Student: The target is an FtsZ C-terminal domain-containing cell division protein from Arcobacteraceae.

Target sequence: MSLDTAKNDLQDLQTILSKIGRVAGYVKVFNVEDNITSDIQKEFSNEVKSAKGIYLEFEILPTSSIVAVNDVMCFINNNIDENCEVIFTTQTNEDLPQNSIKCKILFTGLV

Starting minibinder: SDEYIIIYSEGAEKALLIYVETGDKEKMAKELVKVAKDEGITDKEAINVFKIVIDSDKEFKEFEKIYNKVFN

Predicted starting complex, target first:
Amino acid sequence: MSLDTAKNDLQDLQTILSKIGRVAGYVKVFNVEDNITSDIQKEFSNEVKSAKGIYLEFEILPTSSIVAVNDVMCFINNNIDENCEVIFTTQTNEDLPQNSIKCKILFTGLV
Amino acid sequence: SDEYIIIYSEGAEKALLIYVETGDKEKMAKELVKVAKDEGITDKEAINVFKIVIDSDKEFKEFEKIYNKVFN
Repeated sequence: MSLDTAKNDLQDLQTILSKIGRVAGYVKVFNVEDNITSDIQKEFSNEVKSAKGIYLEFEILPTSSIVAVNDVMCFINNNIDENCEVIFTTQTNEDLPQNSIKCKILFTGLV
Repeated sequence: SDEYIIIYSEGAEKALLIYVETGDKEKMAKELVKVAKDEGITDKEAINVFKIVIDSDKEFKEFEKIYNKVFN
């Protein structure tokens, strides 16, 4: 069961990494009050528009709202090329600082 | 303590694929040492690519040790 879940996650990441090109991205811990979308736009506005693949992973506290996650996903879906493949996951992490969200984002297939 | 990777690198993609396909930290580290040298990114930037594929501080520290051994 857990091996099948891990295998599916690896297949998803392999799909994103199959987009030949350059890669960019970050792993960053935000406060829930931060505007994560604005940070992604500031750092990666060109990459969002031109990537062939995007992998996103969010880690949140079990008690956290997913509003910030949904806001990021709406931004991504509204700004990507129609052929860009996007895969995301959310996981709970009880060890995160209070009011924190950890975001991993990887852009692939960049020129 | 913001930690992030901004790498415009084809070699980093290959290094990530090696780990995803094999689970082998040493093979990934060997590829990243080459990427750092060939593409002119810092060792810290190269090591940080591993943060995409793991969440554990323990595994990251283990990878860092492996990278530094391969570098030498």

Tutor: Every structure and outcome here is computed rather than measured, so real binding may differ.

Student: What does Y4I do in the binder's strand?

Tutor: Predicted binding is unchanged. Tyr4 rests against the target's Tyr26, while isoleucine only grazes Tyr26 and Val27, so the aromatic contact seems dispensable. The starting design remains the baseline.

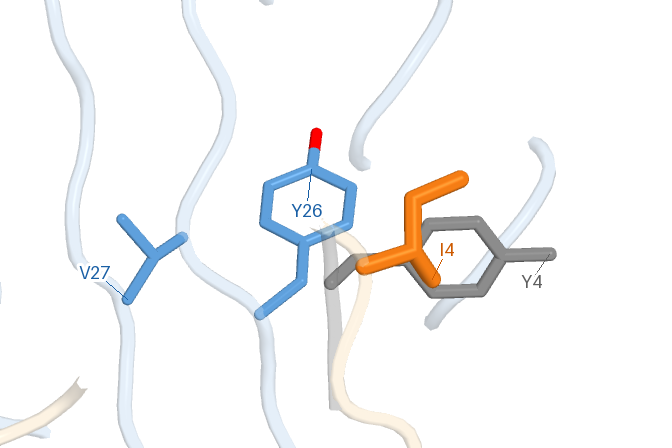
Y4I near target Tyr26 and Val27, with the old side chain gray, the new one orange and target residues blue. Throughout, dashed lines are the polar contacts of just the one model drawn; a bond that most other predictions lack is treated as absent in the text.

Student: And D55V, in a binder loop?

Tutor: It is computed to be neutral. Asp55 forms a salt bridge with target Lys104 but sits near the negative Glu57 and Glu59. Valine, which just brushes target Gln91, removes both attraction and repulsion, perhaps an even trade. Binder Ile52 also gains contact with target Leu13.

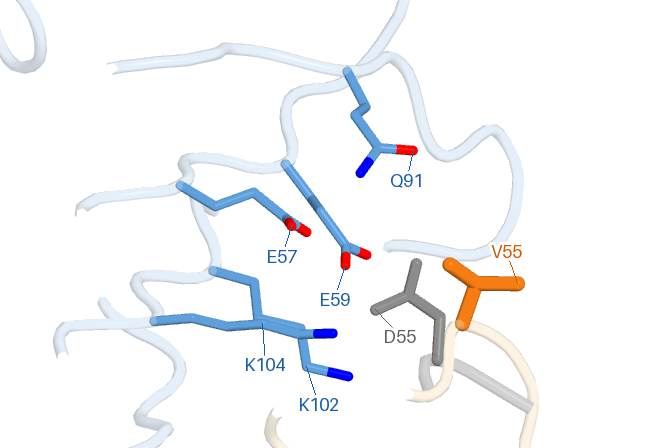
D55V with target Glu57, Glu59, Gln91 and Lys104.

Student: What about D2L, near the binder's N-terminus?

Tutor: It is expected neither to help nor to hurt. Aspartate skims target Lys28 and Val29, whereas leucine lies against Tyr26 and Lys28, and binder Glu3 meets target Val27. The added contact brings no evident benefit.

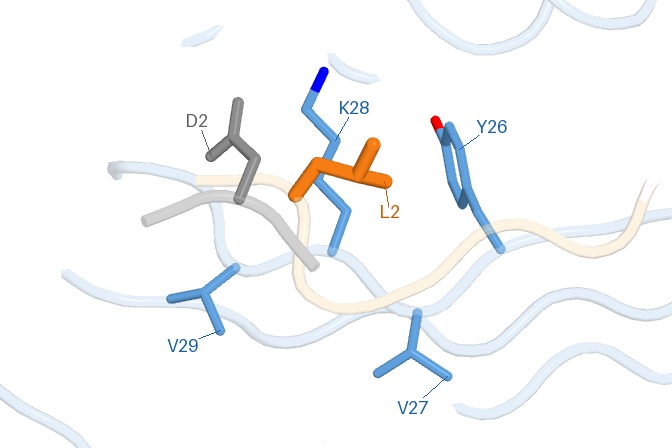
D2L with target Tyr26, Val27, Lys28 and Val29.

Student: How does I6E fare in the strand?

Tutor: It is predicted to diminish binding greatly. Ile6 sits against target Phe44, and burying a charge beside that ring would probably be costly. This design cannot be placed reliably on the target, so its contacts are unknown. Isoleucine stays.

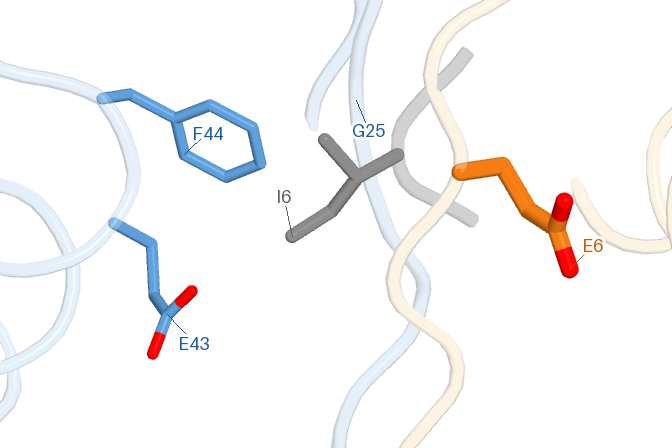
I6E with target Gly25, Glu43 and Phe44.

Student: What happens with E13R, in the binder's first helix?

Tutor: Predicted binding is improved, making this the new baseline. Arginine keeps glutamate's contacts with target Leu17 and Val23, reaches Ile20 and hydrogen-bonds to the Leu17 backbone. Its long chain and hydrogen-donating tip plausibly suit a nonpolar patch beside a backbone carbonyl. Binder Glu21 also gains a hydrogen bond to target Gln14.

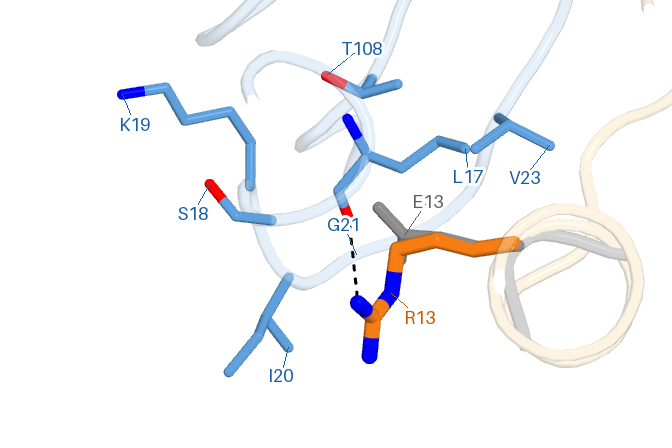
E13R with target Leu17, Ile20 and Val23.

Student: On that baseline, what does D55E do?

Tutor: It leaves predicted binding about the same. The longer acid holds no stable contact, leaving both target Lys104 and the repelling Glu57 and Glu59. Again, the effects may cancel.

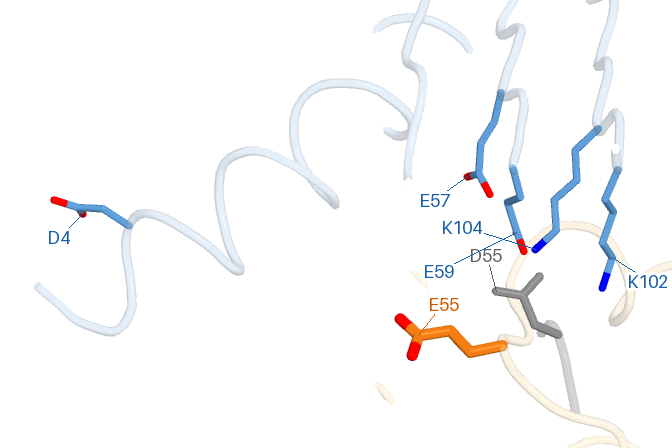
D55E with target Glu57, Glu59 and Lys104.

Student: And K51R, in the binder's third helix?

Tutor: The computed effect is negligible. Arginine leans on target Val27 as lysine does and keeps the positive charge. Binder Ile6 adds a contact with target Gly25, without apparent gain.

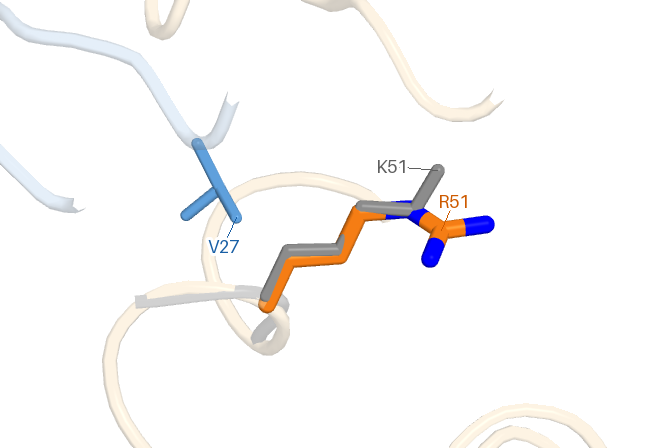
K51R beside target Val27.

Student: What does E3I do in the strand?

Tutor: No change in binding is expected. Glutamate only skirts target Tyr26, Val27 and Lys28. Isoleucine settles against Lys28, but gives up a charge that could complement it.

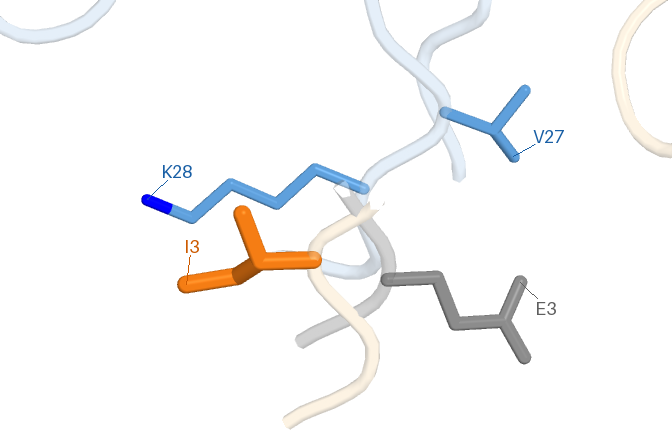
E3I with target Val27 and Lys28.

Student: How about K25I, in the binder's second helix?

Tutor: Predicted binding is unchanged, which fits a position where neither side chain makes lasting contact with the target.

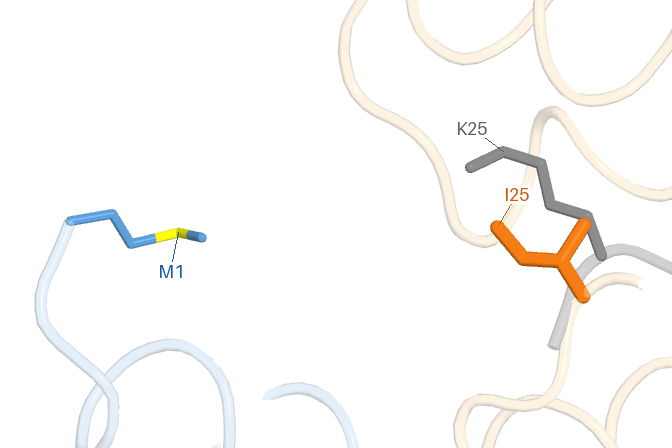
K25I with target Met1.

Student: And Y8L, in the loop after the strand?

Tutor: This design is predicted to bind about as tightly as the baseline. Tyr8 touches target Arg22, Ala24, Glu47 and Leu110, with hydrogen bonds to Arg22 and Glu47. Leucine merely brushes Arg22, Val23 and Ala24. The contacts don't explain why that loss is tolerated.

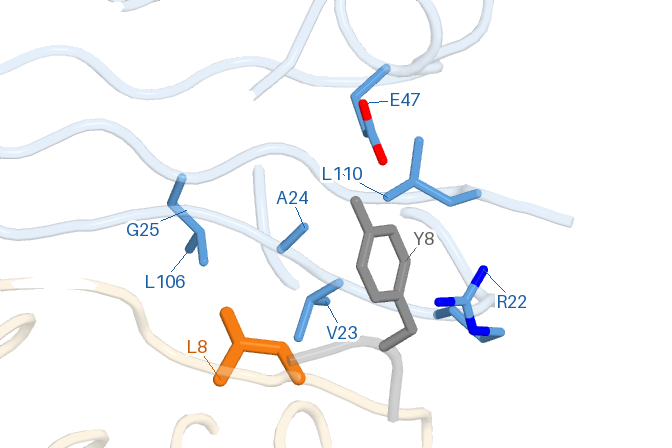
Y8L with target Arg22, Ala24, Glu47 and Leu110.

Student: What comes of E21Y, in the first helix?

Tutor: It is computed to be neutral. Tyrosine preserves the hydrogen bond to target Gln14 and also lies against that residue, but the extra surface seems to add little.

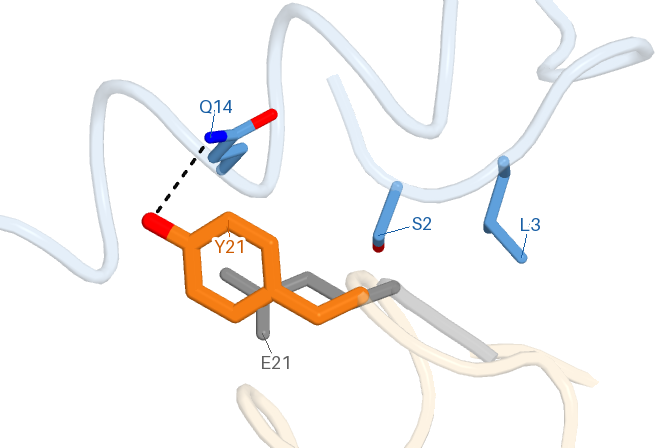
E21Y with target Ser2, Leu3 and Gln14.

Student: What about I5K, in the strand?

Tutor: Predicted binding holds steady. Ile5 shares a backbone hydrogen bond with target Tyr26. Lysine instead lies along Tyr26 and Phe44 and forms a salt bridge with Glu43, possibly a comparable set of interactions.

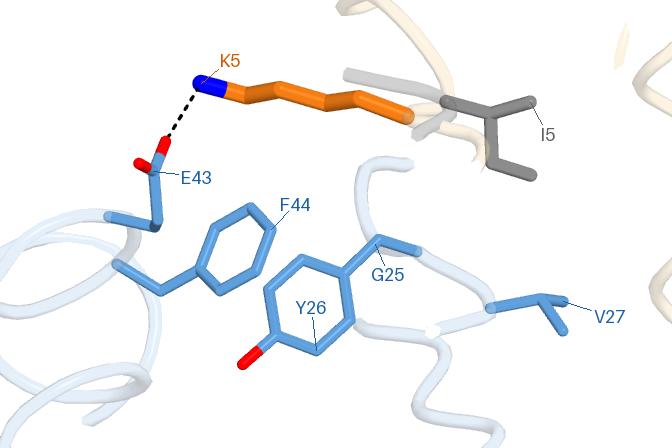
I5K with target Tyr26, Glu43 and Phe44.

Student: And E21D?

Tutor: It is expected to make little difference. The shorter acid keeps the charge and still hydrogen-bonds to target Gln14.

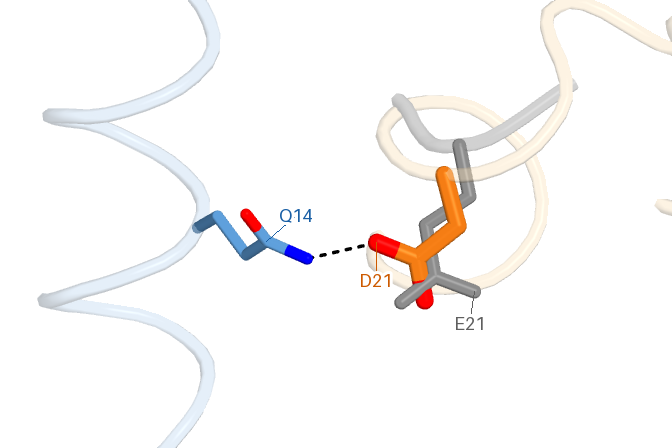
E21D beside target Gln14.

Student: Next door in that helix, what does V20Y do?

Tutor: This design is predicted to bind more weakly. Valine nestles among target Leu10, Leu13 and Gln14. Tyrosine exchanges Leu13 for Gln11 and hydrogen-bonds to Gln14. The ring may be too large for valine's nonpolar niche. The baseline still carries only E13R.

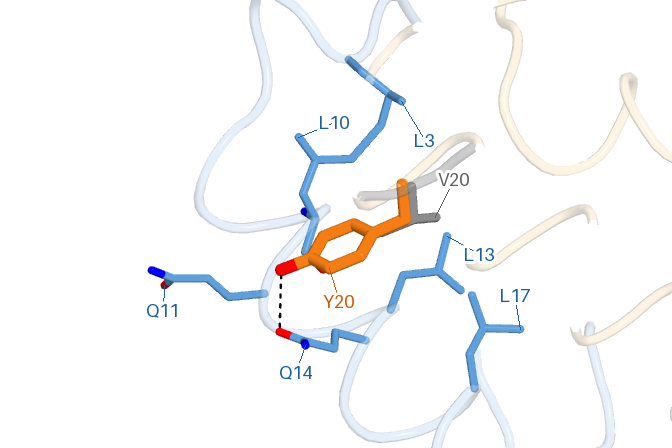
V20Y with target Leu10, Gln11, Leu13 and Gln14.

Student: How does K51A fare in the third helix?

Tutor: It is predicted to boost binding and joins the baseline. Alanine touches target Val27 just as lysine does. Since arginine is neutral here, shedding a long, charged chain beside a nonpolar residue may be what helps.

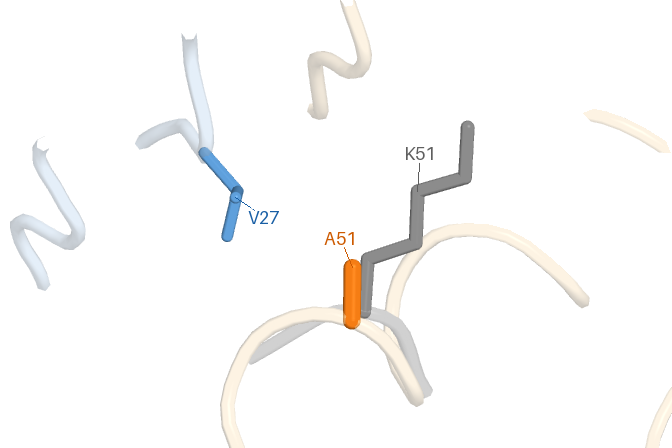
K51A beside target Val27.

Student: And I54Q, in the loop that follows?

Tutor: Predicted binding is unchanged. Both residues hydrogen-bond to target Lys104 through their backbone, which may make the side chain less important. Binder Arg13 stops nestling against target Leu17, at no apparent cost.

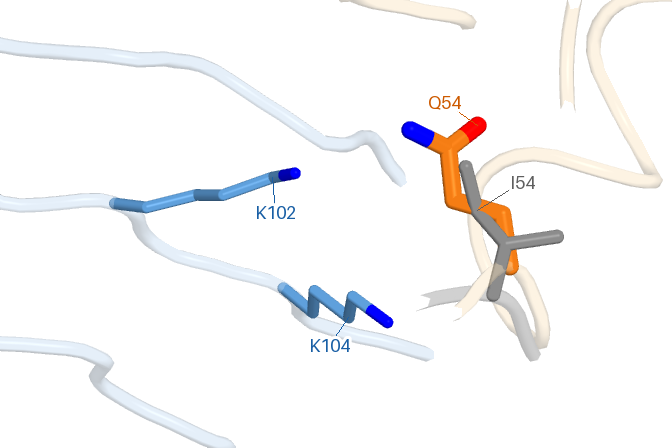
I54Q with target Lys102 and Lys104.

Student: What does E3I do now that K51A is present?

Tutor: Again it is computed to be neutral. Glancing contacts with target Val27 and Lys28 give way to a firmer one with Lys28, and binder Ile52 meets target Leu106. Glutamate stays.

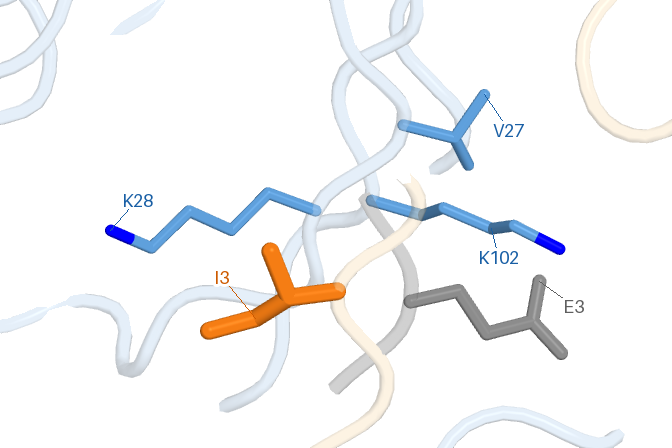
E3I with target Val27, Lys28 and Lys102.

Student: How about I5S?

Tutor: Binding is expected to stay much the same. In this baseline Ile5 only grazes target Gly25, Tyr26 and Val27, and serine still brushes the first two, so there seems little to lose. Binder Ile6 gains contact with target Ala24, while binder Arg13 eases off target Leu17.

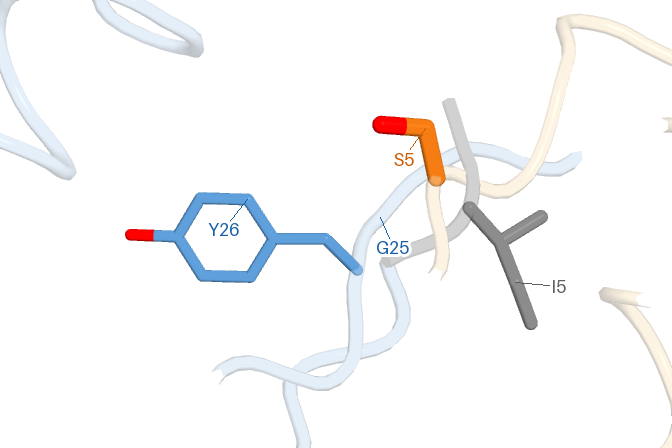
I5S with target Gly25 and Tyr26.

Student: And I7P, just past the strand?

Tutor: It is computed to be strongly favorable and is kept. Ile7 has a backbone hydrogen bond with target Ala24, whereas proline, lacking an amide hydrogen, only skims Val23 and Ala24. Elsewhere, binder Ile6 meets target Ala24, binder Tyr8 hydrogen-bonds to the backbone of target Val111, and binder Ile52 reaches target Leu106, while Arg13 loses its packing against target Leu17. Several of these shifts also occur in neutral designs, so they are an incomplete explanation. Proline may stiffen the loop in a shape that suits the target.

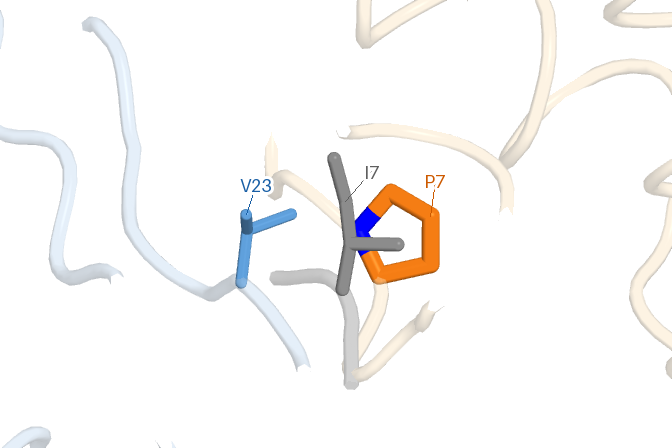
I7P beside target Val23.

Student: Which design is best overall?

Tutor: The one combining I7P, E13R and K51A, which is predicted to bind far more tightly than the start, with a confidently modelled interface.

Its sequence: SDEYIIPYSEGARKALLIYVETGDKEKMAKELVKVAKDEGITDKEAINVFAIVIDSDKEFKEFEKIYNKVFN

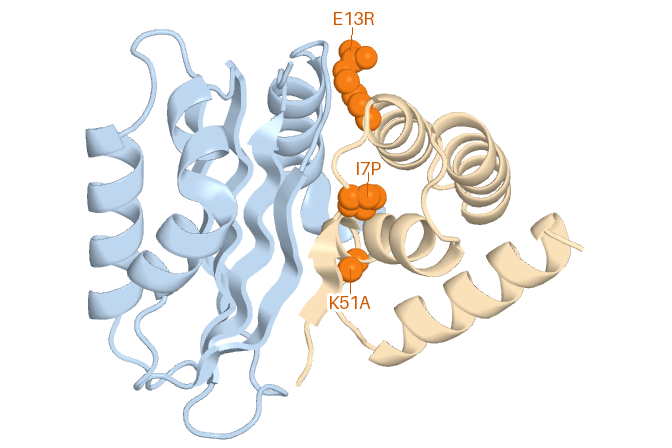
The whole complex, with the target pale blue, the binder pale orange and the I7P, E13R and K51A side chains as orange spheres.

Student: So what does this target want from a binder?

Tutor: The predictions favor an extended segment that pairs backbone to backbone with the target, with binder Asp2, Tyr4, Ile6 and Ser9 bonding to target Val29, Val27, Gly25 and Val23. Alongside it, binder Leu16, Leu17, Val20 and Ile52 cover a nonpolar surface formed by target Leu10, Leu13, Leu17 and Leu106.

On the binder, they favor nonpolar isoleucine at 6, proline at 7, arginine at 13 to reach the target's backbone, and compact nonpolar side chains at 20 and 51. Positions 2 to 5, 8, 21, 25, 54 and 55 tolerate the mutations tried without clear gain. The changes to avoid, as both are expected to hurt, are an acid at 6 and a bulky ring at 20.